# Designing a minibinder against a nuclear transport factor 2 family protein

The target is a nuclear transport factor 2 family protein from Pseudomonadota.

Target sequence: MHPRCSPHGRRRESRERREPTMSDVQELLAQALKRIERLEDEAAIREVMTRYGLAVDSGDEDACAQIYAEDCLIDIDGVAFMEGREQSRGIVASPLHQEIMPNCAHIMGPFTVKIDGQSAVATGYATVYLREGDQVRIWRQSYGRWELVKREGRWQVLKRISRSTGRDDCQALLNKGV

Starting binder: MRWRDLSPEARREFYAETFTQESFEYEVRQMLEHYEYRSGDGRVTEEDVRTMREMFADIPEEFRELFEEILEERRR

This is the structural model for those sequences.
Amino acid sequence: MHPRCSPHGRRRESRERREPTMSDVQELLAQALKRIERLEDEAAIREVMTRYGLAVDSGDEDACAQIYAEDCLIDIDGVAFMEGREQSRGIVASPLHQEIMPNCAHIMGPFTVKIDGQSAVATGYATVYLREGDQVRIWRQSYGRWELVKREGRWQVLKRISRSTGRDDCQALLNKGV
Amino acid sequence: MRWRDLSPEARREFYAETFTQESFEYEVRQMLEHYEYRSGDGRVTEEDVRTMREMFADIPEEFRELFEEILEERRR
């Protein structure tokens, strides 16, 4: 079979309803794929923080560590620092966390997300709820700035700054914004 | 490697690298407040104190004195 067909003359585009050329279609497809990629990245980034909450609530130190880049920095309230993925296991291992497990729930977000190439910043609140018998209360409410990097096809947290609400340094972080 | 597989020495190093006197005090006081709230009458029981001693068994020497001071303060 030979589709030879040569069509039929070129068509003159009207001002309002120009028929697309192959170049126009290729351009629209490229734009659509770029938008899809951005949406996929946003979804993946938001999932990172959600998975962090689930990892720590399950007591899964390996899952917690995999949230972070190998060279990460974690800064909790300006007084607790963890450097590197292996130290992030201490979030789960700490005596305080072990005391509130399995009664805690880390509710992460929602987050705003700004992507710049292979880097991103996500900001939002996190609230840890603690079950005590028949009652649930807030254990900690914090604002977080999560700086992420996409490495090896996976978004990973490179820097996390967490500040308990009500503190001056939390307000300062909030005012910095995204 | 999981936290529970770390030697006592490795756990002490972790605390020394990640906590200051201030942040360590904060963690201990948060835990005491948790117990006081849970008890319903604002007290920390002897069982709670034993639990805290077990959970903080592998802390660095520089935090041990602060830990004991905080516990003694709350025993009154």

Every structure and binding outcome here is a computer prediction, not a measurement.

## The N-terminal loop and helix 3

Trial 1 makes the change Met1→Ile in the binder's opening loop, where methionine only grazes target Glu61, Asp62, Glu86 and Arg89. In silico, the variant ties with the starting design, which remains the reference (the best design so far, on which each trial builds). Ile1 finds no lasting partner, and binder Trp3 loses its backbone hydrogen bond to target Glu61, so this tip of the chain probably contributes little.

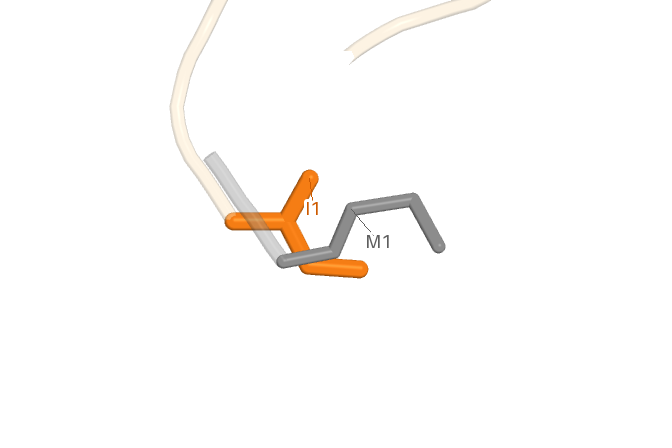
Met1→Ile, with the old binder laid onto the new pose, the old side chain gray and the new one orange; target residues, blue in close-ups, are too distant to appear. Only one of the repeated predictions is pictured each time, with dashes for its possible hydrogen bonds; the text goes by what most predictions agree on, which may be fewer bonds.

Trial 2 tries Met55→Leu in helix 3, where methionine rests against target Pro95, Gln98 and Glu99. Predicted binding is about the same, and the change is dropped. Leucine only brushes those three residues, which suggests that close packing here is dispensable.

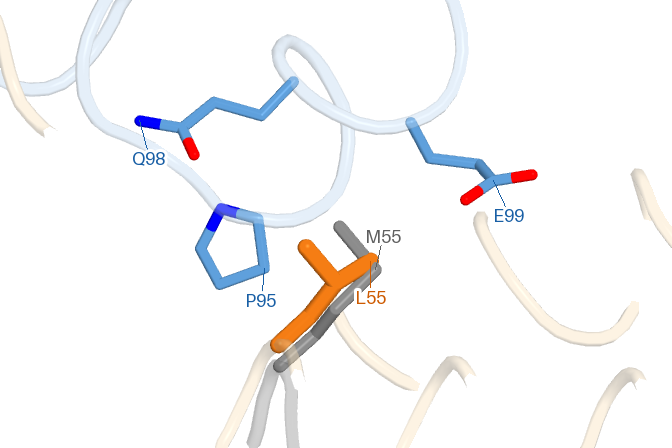
Met55→Leu beside target Pro95, Gln98 and Glu99.

## The ends of helix 2 and their neighbours

In trial 3, Tyr37→Asp replaces a ring that lies against target Glu132 and Arg137. The variant draws level with the reference in silico and is not kept. Asp37 makes no stable contact, but new packing appears elsewhere, including binder Tyr26 against target Ala80, and may offset the loss.

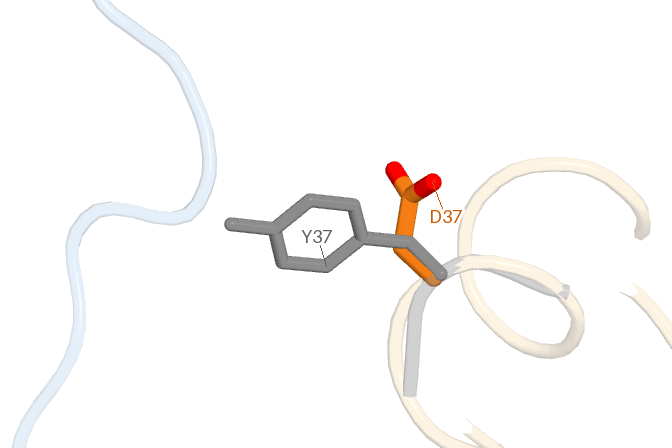
Tyr37→Asp, with the old binder laid onto the new pose and no target residue near enough to draw.

Trial 4 makes Ser23→Asp near the start of helix 2. The serine sits against target Val79 and hydrogen-bonds to its backbone. The computed result is essentially unchanged, so serine stays. Asp23 bonds to the backbone of target Phe81 instead, apparently trading one attachment to this strand for a comparable one.

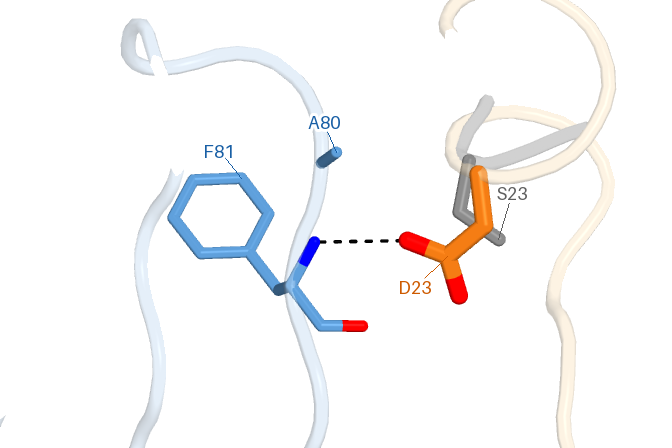
Ser23→Asp near target Ala80 and Phe81, with the old binder laid onto the new pose.

Trial 5 combines Tyr37→His and Met55→Gly, replacing the ring against target Glu132 and Arg137 and the side chain against target Pro95, Gln98 and Glu99. The pair outperforms the reference in silico, and both changes carry forward. His37 lies against Arg137 and adds a hydrogen bond to it, while Gly55 hardly reaches Pro95. A neutral histidine can accept a hydrogen bond from arginine, which could explain the gain, but neither change is tested alone.

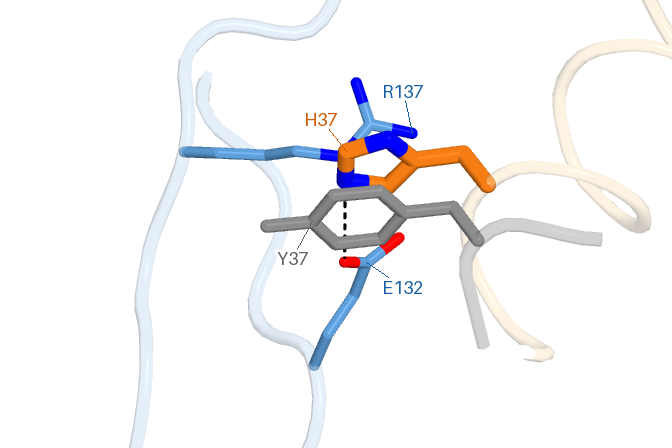
Tyr37→His with target Glu132 and Arg137.

Trial 6 pairs Thr18→Gln in helix 1 with Ser23→Asn. The threonine skims target Phe81, Met82 and Gln87, and the serine touches target Val79 and Ala80 while bonding to the Val79 backbone. This variant underperforms the new reference in silico. It cannot be placed reliably on the target, so there are no trustworthy contacts to explain why.

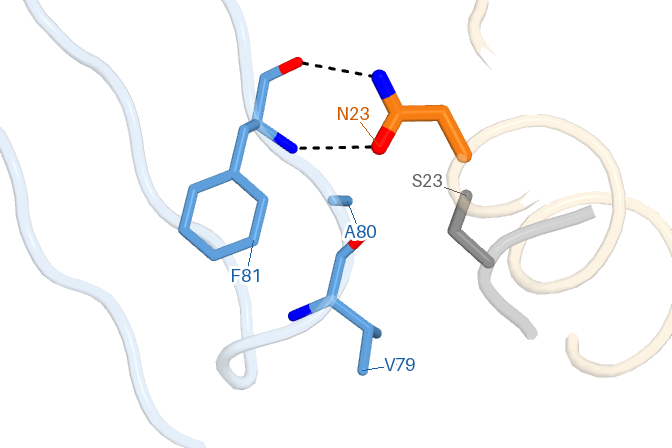
Ser23→Asn beside target Val79, Ala80 and Phe81.

Trial 7 is Arg38→Asn, at a position that forms a salt bridge with target Glu99. In silico, the change underperforms. Asn38 loses the bridge and makes only glancing contact with target Glu132. Asparagine is shorter and uncharged, so the missing charge pair is the likely cost.

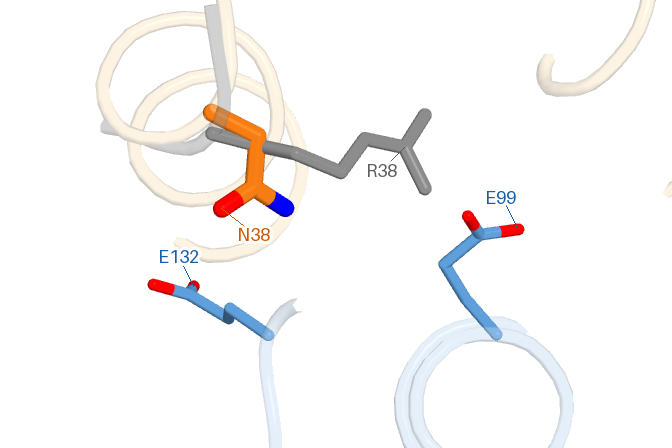
Arg38→Asn with target Glu99 and Glu132.

## Along the faces of helices 1 and 2

Trial 8 combines Thr18→Gln with Glu27→Tyr. Binder Thr18 lightly touches target Phe81, Met82 and Gln87, while binder Glu27 leans on target Leu96 and hydrogen-bonds to its backbone. The combination underperforms in silico and yields no dependable pose. Losing the carboxylate that accepts the backbone bond may matter, though Gln18 is also present in trial 6 and could be responsible.

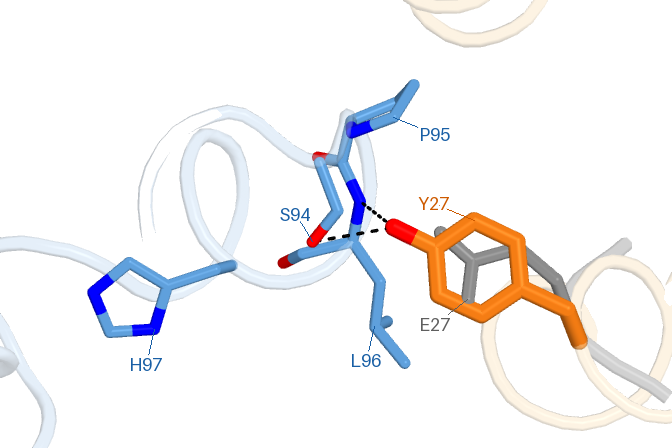
Glu27→Tyr near target Ser94, Pro95, Leu96 and His97.

Trial 9 changes two aromatics, Phe14→Tyr and Tyr26→Glu. Phe14 covers target Gln87 and Gly90, and Tyr26 rests on target Val79 while hydrogen-bonding to target Asp77. The reference outperforms this variant in silico. Its placement is uncertain, but a glutamate near Asp77 could both repel that acid and leave Val79 less covered. The added hydroxyl at position 14 cannot be judged separately.

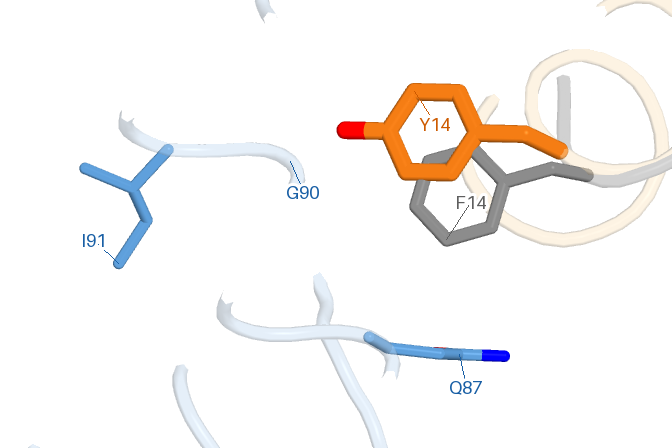
Phe14→Tyr with target Gln87, Gly90 and Ile91, the variant laid onto the earlier design's pose.

With Arg38→Asp, trial 10 returns to the salt-bridge partner of target Glu99. The variant underperforms in silico, and no clear binding mode emerges. Both replacements at this position remove a long, positive side chain, a plausible common cause, and aspartate may also repel Glu99.

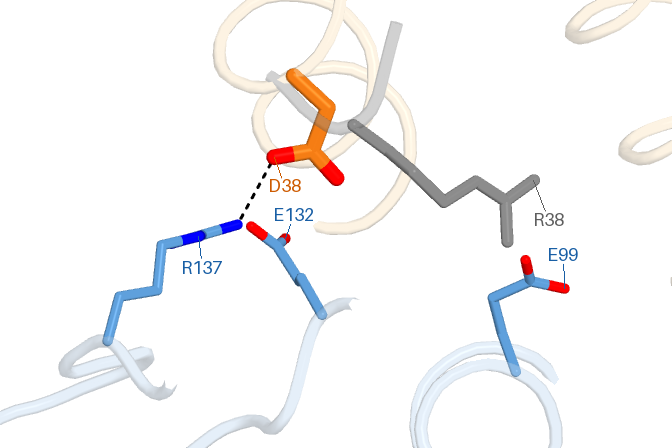
Arg38→Asp with target Glu99, Glu132 and Arg137.

Trial 11 makes Glu27→Asp and His34→Gln. The glutamate holds target Leu96 through packing and a bond to its backbone, and the histidine lies against target Trp139. Together the changes underperform in silico, with no reliable pose. Aspartate may be too short to reach the backbone, or glutamine may be a poor substitute for a ring against tryptophan.

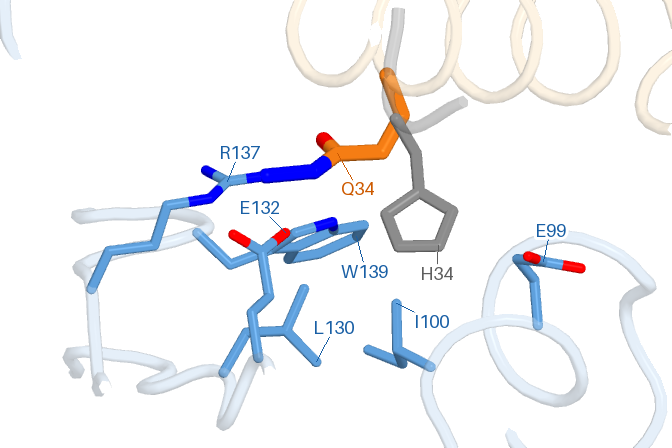
His34→Gln among target Glu99, Ile100, Leu130 and Trp139.

Trial 12 introduces Glu17→Phe, where the glutamate just reaches target Gln87, and Glu27→Phe, at the contact with target Leu96. In silico this design underperforms the reference. Its pose is unresolved too. A phenyl ring cannot reproduce Glu27's hydrogen bond, which offers one explanation, although position 17 may contribute.

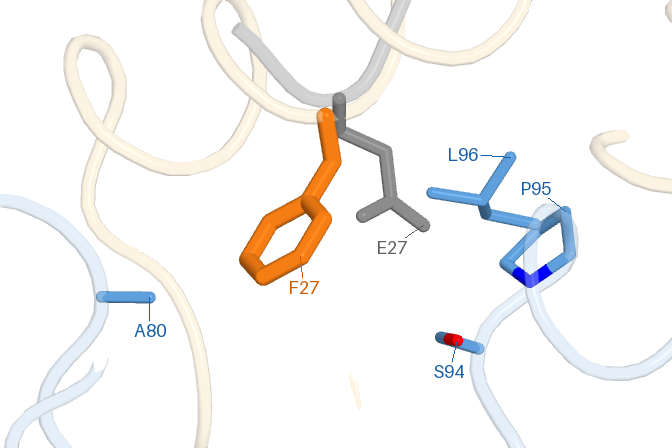
Glu27→Phe near target Ala80, Ser94, Pro95 and Leu96.

## Around target Gly90 and Pro95

Trial 13 makes Thr18→Tyr, replacing the small residue that skims target Phe81, Met82 and Gln87. It outperforms the reference in silico by a wide margin and takes its place. Tyr18 settles against target Met82 and Gly90 and hydrogen-bonds to the Gly90 backbone, while binder Tyr15 gains a bond to the backbone of target Ala93. Glycine leaves a helix's backbone exposed, and tyrosine probably suits this spot because it can span the gap, cover that surface and supply a polar group.

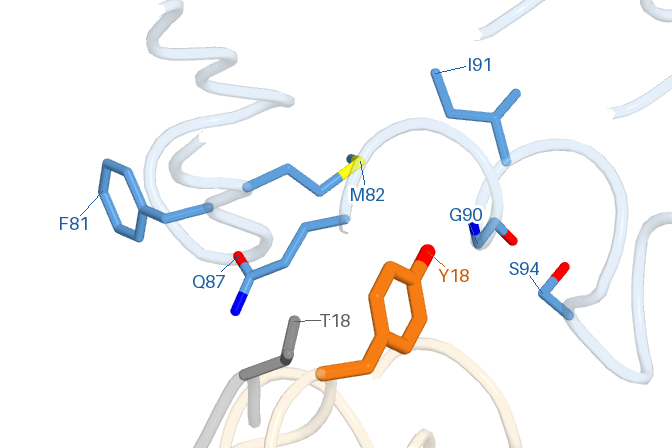
Thr18→Tyr among target Phe81, Met82, Gln87 and Gly90.

Trial 14 combines Glu17→Arg with Phe56→Trp. In the current reference, Glu17 bonds through its backbone to target Gln87, and Phe56 in helix 3 sits on target Pro95. The variant underperforms heavily in silico. Trp56 still meets Pro95, but Arg17 only grazes Gln87. Binder Tyr18 now touches Gln87 and loses both its packing with target Met82 and its bond to target Gly90, and binder Tyr15 loses its bond to target Ala93. The cost seems to lie in how helix 1 is seated, though either change could cause that.

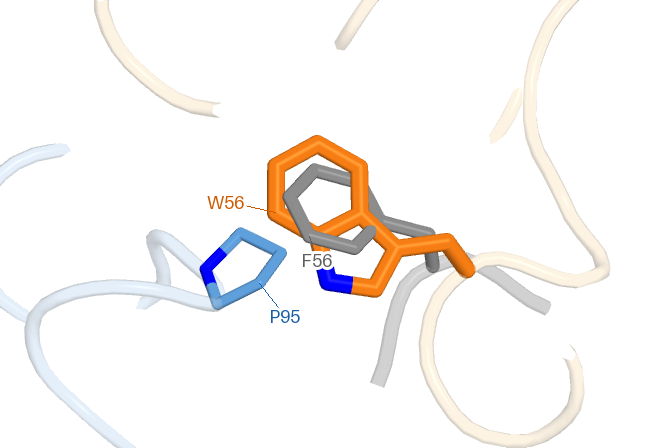
Phe56→Trp beside target Pro95.

Trial 15 tests Tyr18→Arg with Glu27→Asp. The tyrosine engages target Met82 and Gly90, while the glutamate now bonds to target Ser94 as well as the backbone of target Leu96. In silico, the reference far outperforms this pair. Arg18 merely brushes target Phe81 and Gly90, Asp27 scarcely reaches Leu96, and binder Trp3 and Tyr15 each lose a hydrogen bond. Two anchors appear to loosen at once: arginine does not reproduce the ring's fit, and aspartate has glutamate's charge without its reach.

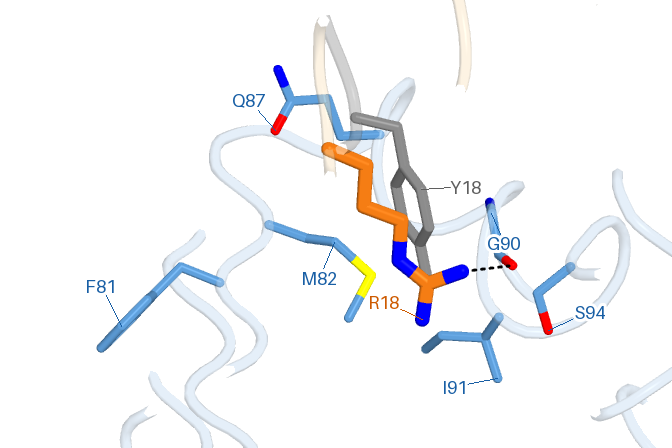
Tyr18→Arg among target Phe81, Met82, Gly90 and Ser94.

## Helix 2 against target Val79, Glu99 and Trp139

Trial 16 makes His34→Tyr, where the histidine's only partner is target Trp139. The variant outperforms the reference in silico and becomes the new one. Tyr34 keeps Trp139 and also reaches target Glu99, Ile100 and Leu130. Nearby, binder Gln30 gains contact with Trp139, and binder His37 bonds to target Glu132. The larger ring likely fills this partly hydrophobic patch more completely.

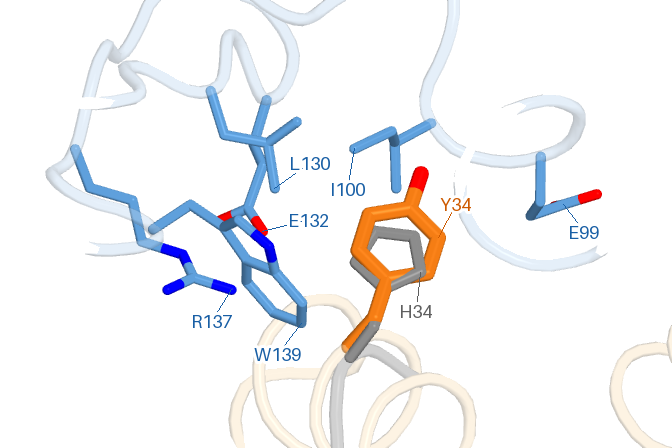
His34→Tyr among target Glu99, Ile100, Leu130 and Trp139.

Trial 17 pairs Glu22→Asn with Tyr35→Arg. Glu22 rests on target Val79, and Tyr35 both lies against target Glu99 and hydrogen-bonds to it. The result underperforms in silico. Arg35 forms a salt bridge with Glu99, but Asn22 keeps only a faint contact with Val79, and binder Ser23 loses its packing there. The new charge pair apparently does not repay the lost packing, though the two changes cannot be separated.

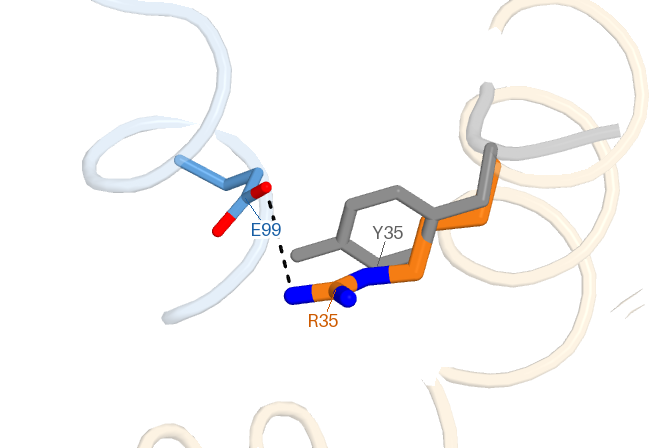
Tyr35→Arg beside target Glu99.

Trial 18 tries Gln30→Met at a position touching target Leu96 and Trp139. It roughly matches the reference in silico, so glutamine stays. Methionine meets the same two residues, while binder Phe14 loses contact with target Gln87 and binder Ser23 with target Val79. Any benefit from the more hydrophobic side chain seems small or cancelled out.

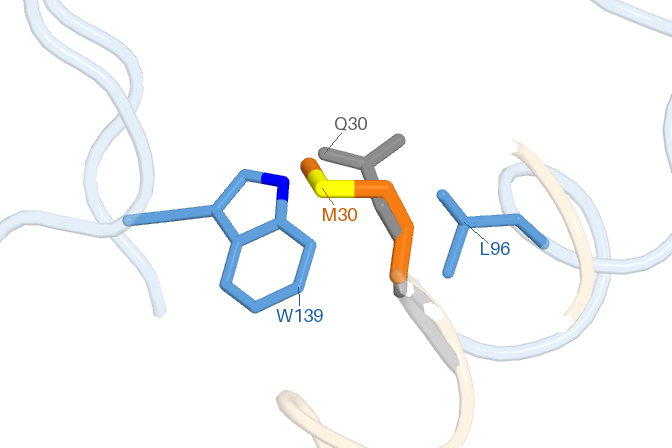
Gln30→Met with target Leu96 and Trp139.

## The whole interface

The best design is the one from trial 16. It carries Thr18→Tyr, His34→Tyr, Tyr37→His and Met55→Gly, far outperforms the start in silico, and has a confidently predicted interface.

Final binder: MRWRDLSPEARREFYAEYFTQESFEYEVRQMLEYYEHRSGDGRVTEEDVRTMREGFADIPEEFRELFEEILEERRR

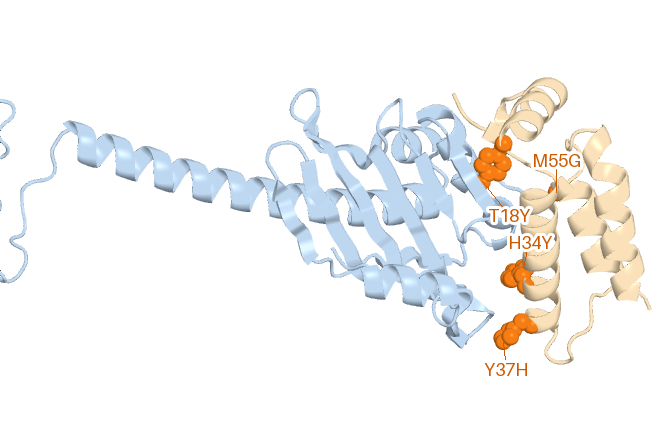
The final complex, with the target pale blue, the binder pale orange and the side chains that differ from the start as orange spheres.

The predictions favor tyrosine at binder positions 18 and 34, each supported by a single change. The first covers target Met82 and Gly90 and bonds to the backbone, and the second spans target Glu99, Ile100, Leu130 and Trp139.

Between them, the modelled interface centres on target Pro95 and Leu96. Binder Tyr15, Phe19, Met31 and Phe56 surround the proline with aromatic and hydrophobic side chains, while binder Glu27 reaches target Ser94 and the Leu96 backbone. A long hydrogen-bond acceptor appears preferred at 27, although every replacement there comes with a second change. With the same caveat, the predictions favor keeping rings at binder positions 14, 26 and 35, and histidine at 37 beside target Glu132 and Arg137. They also prefer Arg38 to asparagine or aspartate, even though its salt bridge is not among the final contacts.

Binder positions 1, 23, 30 and 55 each tolerate a single substitution without a predicted gain. What the predictions disfavor is unseating helix 1, shortening side chains that must reach a polar partner, placing acids near target Glu99 or possibly Asp77, and giving up established packing for a new salt bridge.